How do you cover a surface where exposed hydrophobic side chains sit among charges of both signs? That is the problem posed by this mostly helical site on vinculin from Chloroflexota. Aromatic and aliphatic groups share it with lysines, arginines and aspartates, so a binder has to bury the greasy parts without leaving a charge cut off from both water and a partner.

The target sequence, which may be one domain of the protein: MSRLIPAAERIVRARELIQKARDLPVPAGAGKYDLTYIAQVKDLLQQARDMVKFISYQPSASAEMKNEVKKIFAEADQANQEILH

The starting design, a 94-residue minibinder: HLRRIIRIIRRIIRIIISIVIRRIRRYINNYRANRQQFLAFLGDYVPDDDEAAQAAVRAAARQLMAQDFINFLADLRQDTLDLIRGLIELLRRQ

Backbone model:
């Protein structure tokens, strides 16, 4: 990924990735303990965090934007807890 | 049967190792792009003709990339622990 994606678009994409993790079908058999399923959920949530993590370090980012990033990290953590625990 | 249990554990360990290696490889492969994103985000407010400020931005980017790697390792550790918890729960339900 060599091109800059605007911060607002990154926030939208991060929330889409979190929703995609929530929408992953739970496997039959082992269910939420299926290791491939666990890895897929973790990977999507990490992609969401990665989408926005650099916004927090940008000096030009508004307080509103930094607050949105904080919310996304919390949403990813909450999704992890609700899906896998 | 013990032989079946040993095969299951070996397979699961192999899966966990492959997931960890894939995460590390992805991070390494994306390192240059991640560094460029840091530089772009940090540099938006620094005038192009201010060489001292530009040098400070590059130094801050290097420091933040080092912190990003530490954060990546912490996330990788936590995800590995969650996979191990998944293994434990799978074994309990057998």
């Amino acid at each position: 990924m060599s091109r800059l994606i605007p911060a607002a678009e990154r926030i939208v994409r991060a929330r889409e990735l979190i929703q995609k993790a929530r929408d992953l079908p739970v496997p039959a058999g082992a269910g939420k303990y299926d290791l491939t399923y666990i890895a897929q959920v973790k990977d999507l949530l990490q992609q969401a965090r990665d989408m926005v993590k650099f916004i927090s370090y940008q000096p030009s980012a508004s307080a509103e934007m930094k607050n949105e990033v904080k919310k996304i990290f919390a949403e990813a953590d909450q999704a992890n807890q609700e899906i896998l625990h | 049967h013990l032989r079946r249990i040993i095969r299951i554990i070996r397979r699961i360990i192999r899966i966990i190792i492959s997931i960890v290696i894939r995460r590390i490889r992805r991070y390494i492969n994306n390192y240059r792009a991640n560094r460029q994103q840091f530089l772009a985000f940090l540099g938006d407010y620094v005038p192009d003709d201010d060489e001292a400020a530009q040098a400070a931005v590059r130094a801050a980017a290097r420091q933040l990339m080092a912190q990003d790697f530490i954060n990546f390792l912490a996330d990788l550790r936590q995800d590995t622990l969650d996979l191990i918890r998944g293994l434990i729960e799978l074994l309990r339900r057998q």

All the structures and binding effects here come from structure prediction, and none is measured at the bench. The binder meets the site with two helices and a little of the loop between them. Each trial makes one replacement in the best design so far, which I call the reference, and is judged against it.

Trial 1, F38W, seems to leave predicted affinity intact. In helix 1 of the binder, F38 lies against target F54 and Y57, and tryptophan touches the same rings. Elsewhere, binder Y45 loses a hydrogen bond to the backbone of target S60. The larger ring finds no new partner, and the starting design remains the reference.

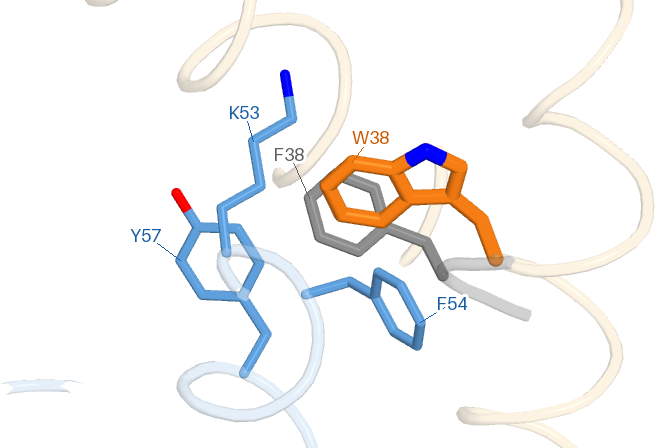
F38W with target K53, F54 and Y57, showing the old side chain in gray, the new one in orange and the target's residues in blue. These views use one predicted model apiece and draw its polar contacts as dashes; the text goes by what most predictions agree on, which may be fewer bonds.

With D75R in trial 2, the binder's modelled hold on the target tightens. The aspartate in helix 2 rests against target Q46, whereas arginine reaches target D77 to form a salt bridge and lies along target R49, despite their like charges. Binder F41 also picks up target L4. The gain could come from the new bridge or from removing a carboxylate that suits this spot poorly, and this trial cannot separate the two. D75R is carried forward.

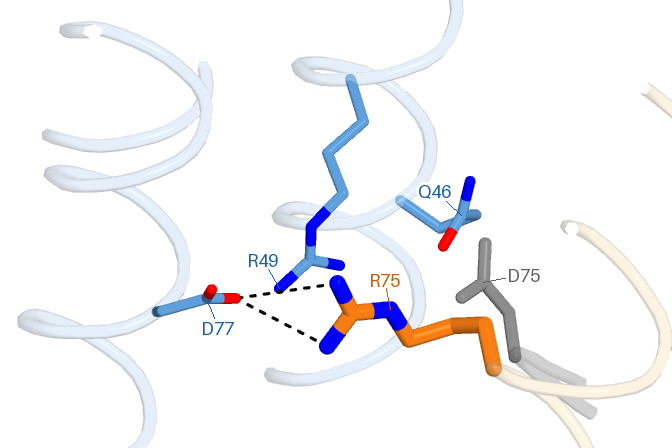
D75R with target Q46, R49 and D77.

For trial 3, our model estimates that R75Q does not appreciably change binding. Glutamine gives up the bridge to target D77 and only grazes target Q46 and R49. Binder Q37 and F41 lose touch with target L4, and binder R93 loses a hydrogen bond to target Y33. Since a neutral residue does about as well, the arginine's attraction to D77 may be offset by its repulsion from R49. The reference keeps R75.

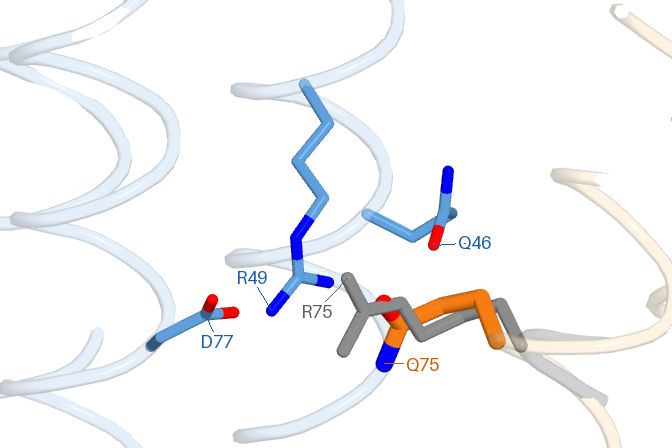
R75Q beside target Q46, R49 and D77.

The computed outcome of E89F, trial 4, is a complex about as stable as before. Near the end of helix 2, glutamate and phenylalanine both lean on target Y33, but with phenylalanine present, binder R93 loses its packing and its hydrogen bond to that tyrosine. One way of covering the ring may simply be traded for another. E89 stays.

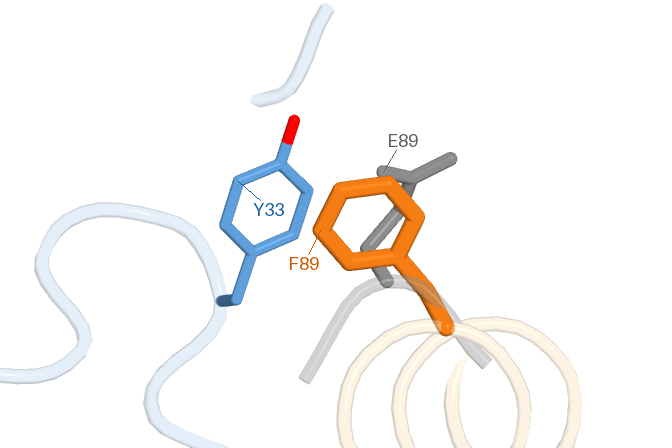
E89F next to target Y33.

What F41Y does in trial 5, basically, is boost predicted binding. In helix 1, F41 touches target L4 and Q58. Tyrosine sits against target F54 and Q58 and forms a hydrogen bond with target R10, while binder Q37 lets go of target L4. A ring with a polar tip plausibly suits a spot where hydrophobic surface borders an arginine. F41Y joins the reference.

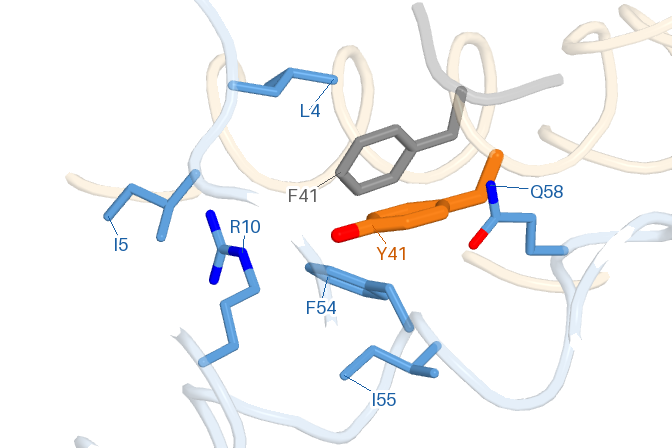
F41Y among target L4, I5, R10, F54, I55 and Q58.

A note on trial 6, R75Q in the design that now carries Y41: expected affinity stays as is. The bridge to target D77 and the close approach to the charge of target R49 disappear together, leaving glancing contact with target Q46 and R49. That fits the same cancellation, and R75 is retained.

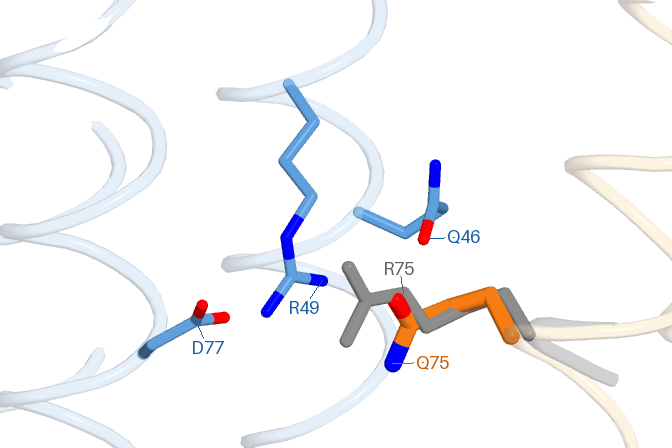
R75Q near target Q46, R49 and D77.

Trial 7, L64I, seems to enhance affinity in the prediction. Leucine at this helix 2 position reaches only target Y57, while isoleucine contacts both F54 and Y57. Binder M65 and D68 also come against target F54, although binder Q37 leaves it. The two side chains are isomers, so shape is the likely explanation: branching nearer the backbone may seat this helix better against the aromatic pair. L64I is kept.

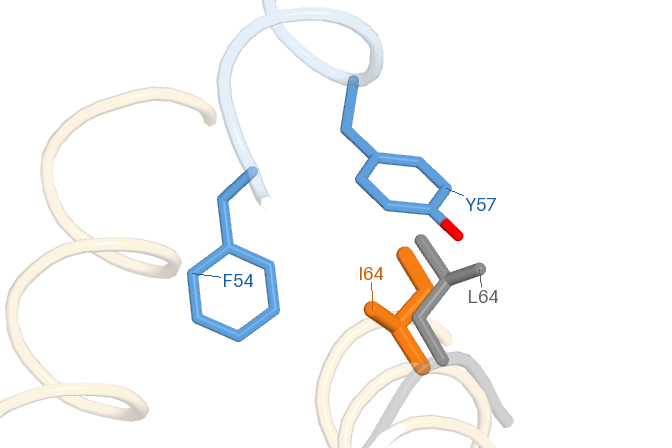
L64I with target F54 and Y57.

With F38V in trial 8, the predicted hold on the target tightens a great deal. In the current reference F38 touches target Y57, and valine contacts target F54 instead. Binder Q37 regains target F54 and binder Y45 meets target S60, while hydrogen bonds from binder Q37 to target R10 and from binder Y41 to the backbone of target I5 are lost.

My inference is that a compact side chain lets helix 1 settle over the target's rings in a way that neither phenylalanine nor tryptophan allows, and that this fit outweighs the lost hydrogen bonds. The V38 design becomes the reference.

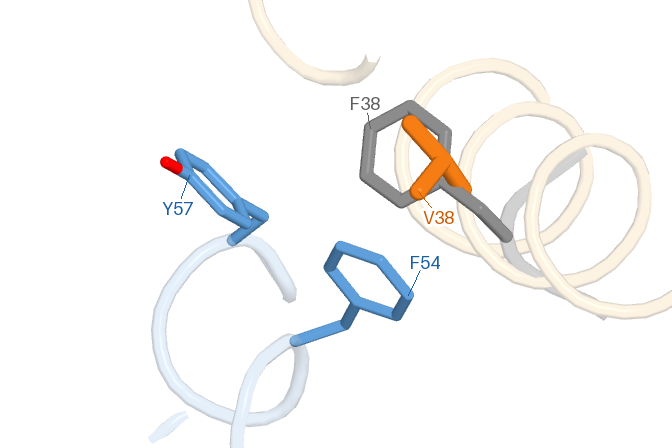
F38V with target F54 and Y57.

In trial 9, our model estimates that I64F sharply diminishes binding. Isoleucine spans target F54 and Y57, but phenylalanine keeps only Y57. Leucine also misses F54 and also ranks below isoleucine, which suggests that the position needs a shape able to meet both rings. The lost contact alone may not explain so large a drop, and the bulk of a rigid ring could add to it. I64 stays.

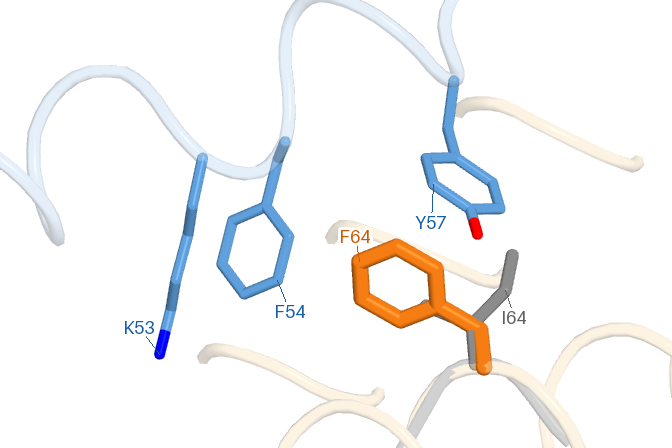
I64F beside target K53, F54 and Y57.

The modelled outcome of R75Q in trial 10, now alongside I64 and V38, is an essentially unchanged complex. Glutamine again drops the bridge to target D77 and just brushes target Q46 and R49. Repacking around the aromatic pair apparently makes that bridge no more valuable, and the reference is unaltered.

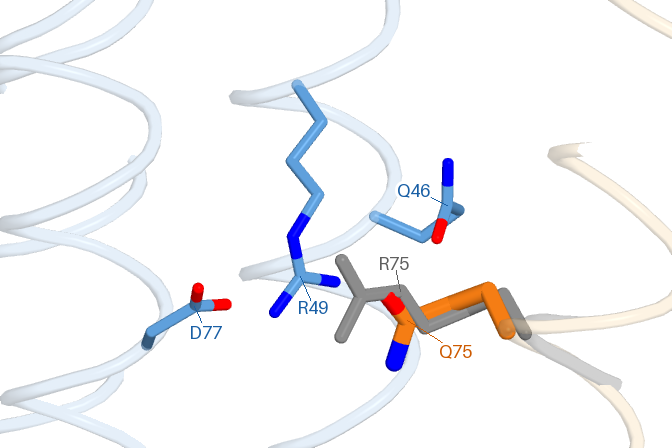
R75Q with target Q46, R49 and D77.

In trial 11, what I19F does is boost computed binding. Isoleucine in helix 1 touches only target A39, whereas phenylalanine extends over A39, K42 and D43. Its neighbors gain contacts too: binder I15 meets target L35, binder R22 forms a salt bridge with target D43, and binder R23 donates a hydrogen bond to the backbone of target K42. Binder I16 loses target L35, and binder Y45 loses target S60.

An alanine leaves a shallow space on a helix surface, and the ring probably fills it while covering the carbon portions of the adjacent charged residues. I19F is carried forward.

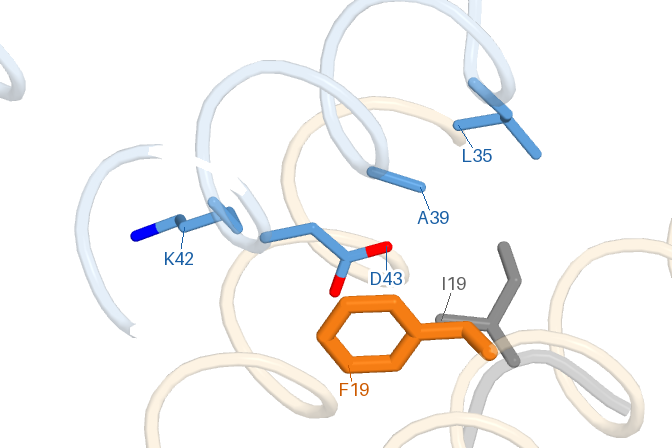
I19F with target L35, A39, K42 and D43.

A note on I15T, trial 12: predicted affinity stays about where it is. Threonine keeps the contact that isoleucine makes from helix 1 to target L35, and farther away binder Y41 loses target Y57. Both side chains branch at the beta carbon, which may be enough for this contact even with a hydroxyl present. The reference keeps I15.

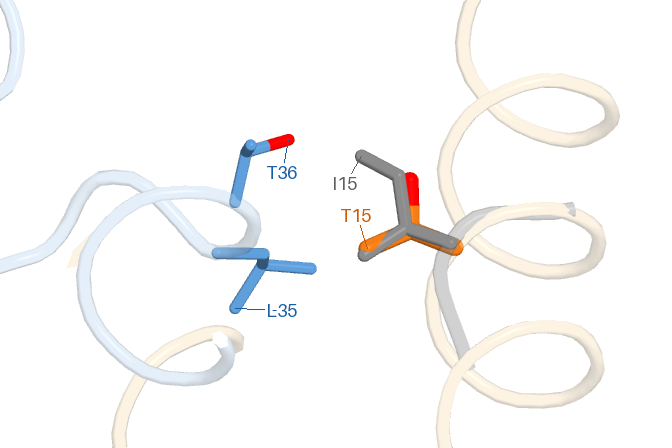
I15T next to target L35 and T36.

Trial 13, L90Q, seems to leave modelled affinity intact. Leucine in helix 2 rests on target A30 and Y33, both in a loop. Glutamine preserves those contacts and adds a hydrogen bond to the Y33 backbone. An amide must shed water to make such a bond, so the net benefit may be close to nothing. L90 stays.

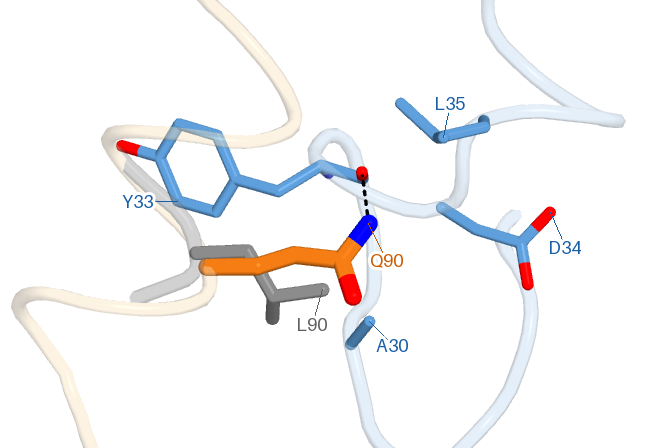
L90Q among target A30, Y33, D34 and L35.

With Y45D in trial 14, the binder's computed hold is about the same. Y45, in the binder's loop, lies against target P59, and aspartate has no lasting contact with the target. Tyrosine against proline is often a favorable pairing, but here it appears to contribute little. The replacement is not adopted.

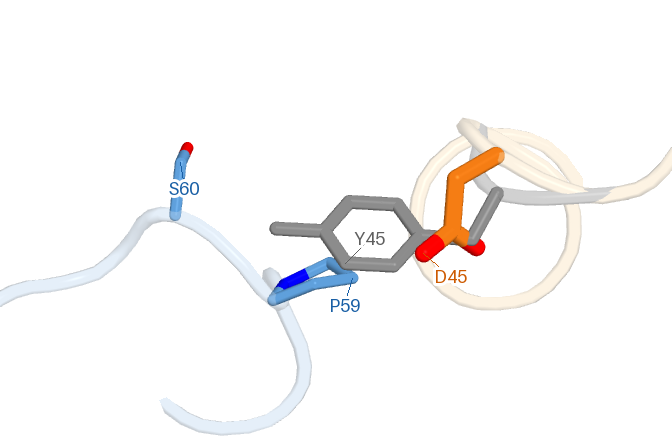
Y45D with target P59 and S60.

For trial 15, our model estimates that R75Q, in the design carrying F19, makes no real difference to binding. This time glutamine settles against target Q46 and forms a hydrogen bond with it, in place of the arginine's contacts with target R49 and D77. The two polar arrangements look interchangeable, which suggests that the benefit of D75R lies mainly in removing aspartate. R75 remains.

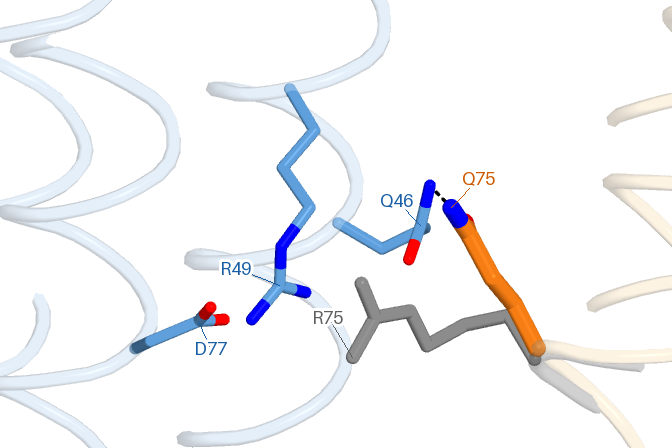
R75Q alongside target Q46, R49 and D77.

The predicted outcome of Y45H, trial 16, is a complex of similar stability. Histidine loses the tyrosine's contact with target P59 and finds no consistent partner. A smaller ring thus behaves like aspartate, further evidence that this loop position bears little load. Y45 is retained.

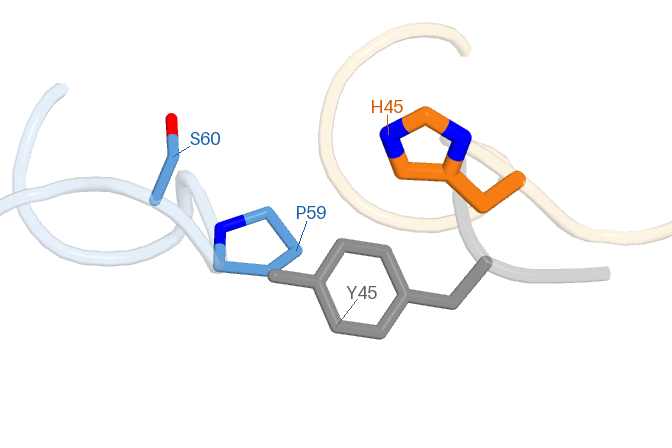
Y45H near target P59 and S60.

What D48W does in trial 17, basically, is leave expected binding as it was. Neither residue at this loop position engages the target persistently. Binder Y45 gains target S60, binder Q37 loses its hydrogen bond to target R10, and binder Y41 loses target Y57. A large hydrophobic group presumably offers little without a surface to bury against, and D48 stays.

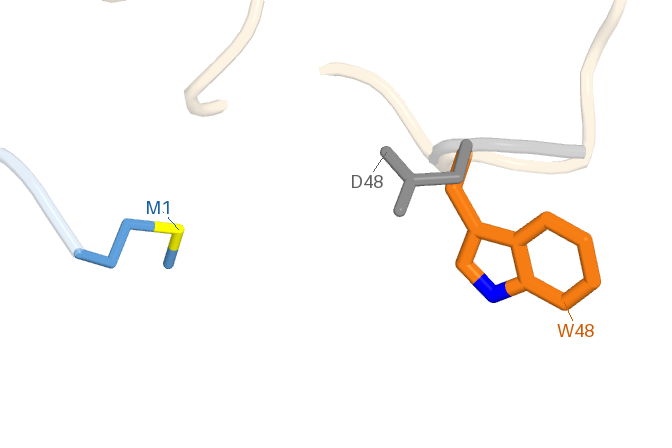
D48W with target M1.

A note on Q37L, trial 18: computed affinity is much the same. Glutamine in helix 1 contacts target L4 and F54 and forms a hydrogen bond with target R10. Leucine keeps the packing without the bond, and binder Y41 loses target L4. Either that hydrogen bond is worth little or the greasier side chain makes up for it. The reference keeps Q37.

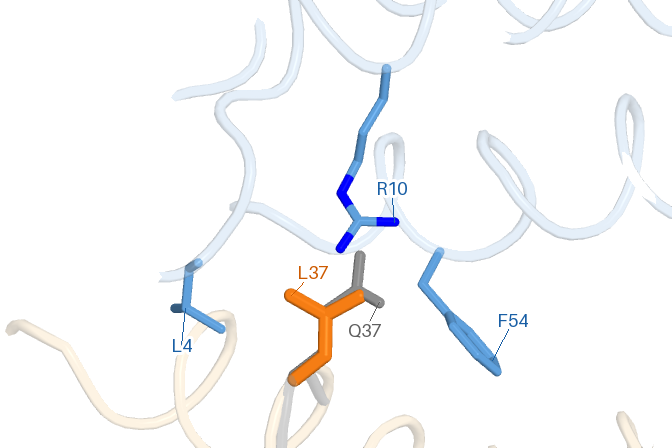
Q37L beside target L4, R10 and F54.

Trial 19, Y45L, seems to leave affinity intact in the model. Leucine does not maintain the tyrosine's contact with target P59, and binder Q37 loses its hydrogen bond to target R10. Acidic, aromatic and aliphatic residues all rank alike here, so the position appears permissive. Y45 stays.

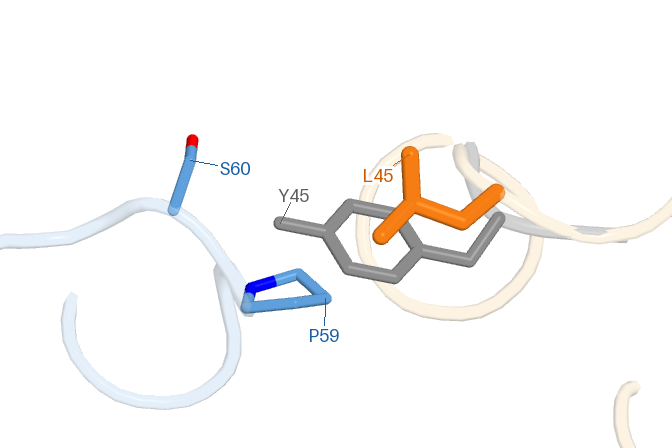
Y45L next to target P59 and S60.

The best design overall is the reference from trial 11, carrying I19F/F38V/F41Y/L64I/D75R. It is predicted to bind far better than the start, and its interface is modelled with confidence.

Its sequence: HLRRIIRIIRRIIRIIISFVIRRIRRYINNYRANRQQVLAYLGDYVPDDDEAAQAAVRAAARQIMAQDFINFLARLRQDTLDLIRGLIELLRRQ

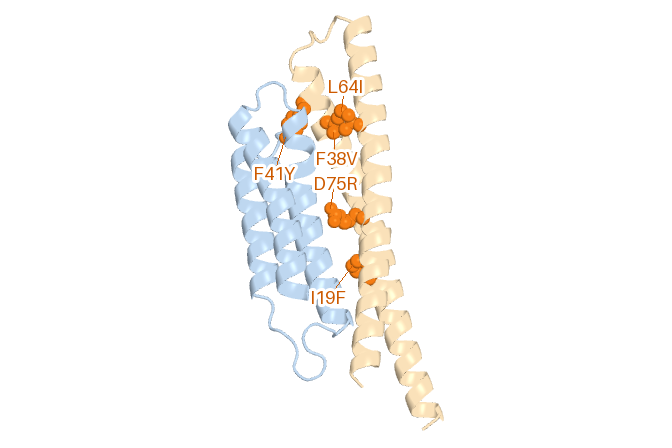
The whole final complex, with the target in pale blue, the binder in pale orange and the side chains that differ from the start as orange spheres.

So what does this target want? The predictions favor, above all, a close fit around its F54 and Y57, using compact, beta-branched hydrophobic residues: valine at binder position 38 and isoleucine at 64. Aromatic rings are favored at two other binder positions, with tyrosine at 41 covering target L4, F54, Y57 and Q58, and phenylalanine at 19 lying over target A39. At binder position 75, a longer polar side chain is preferred to aspartate, with arginine and glutamine about equal.

Around these positions, the best model pairs binder D68 with target K53, binder D79 and D82 with target K42, and binder R22 and R23 with target D43. Binder I12, L83 and L87 gather around target L35. None of these is varied, so their individual worth is unknown. Binder positions 15, 37, 45, 48, 89 and 90 tolerate the replacements tried without gaining from them.

The predictions argue against large rings at binder positions 38 and 64, leucine at 64 and aspartate at 75. They also give little reason to choose a residue just for one extra hydrogen bond or salt bridge, since the largest modelled changes in binding follow side-chain shape at the target's aromatic pair.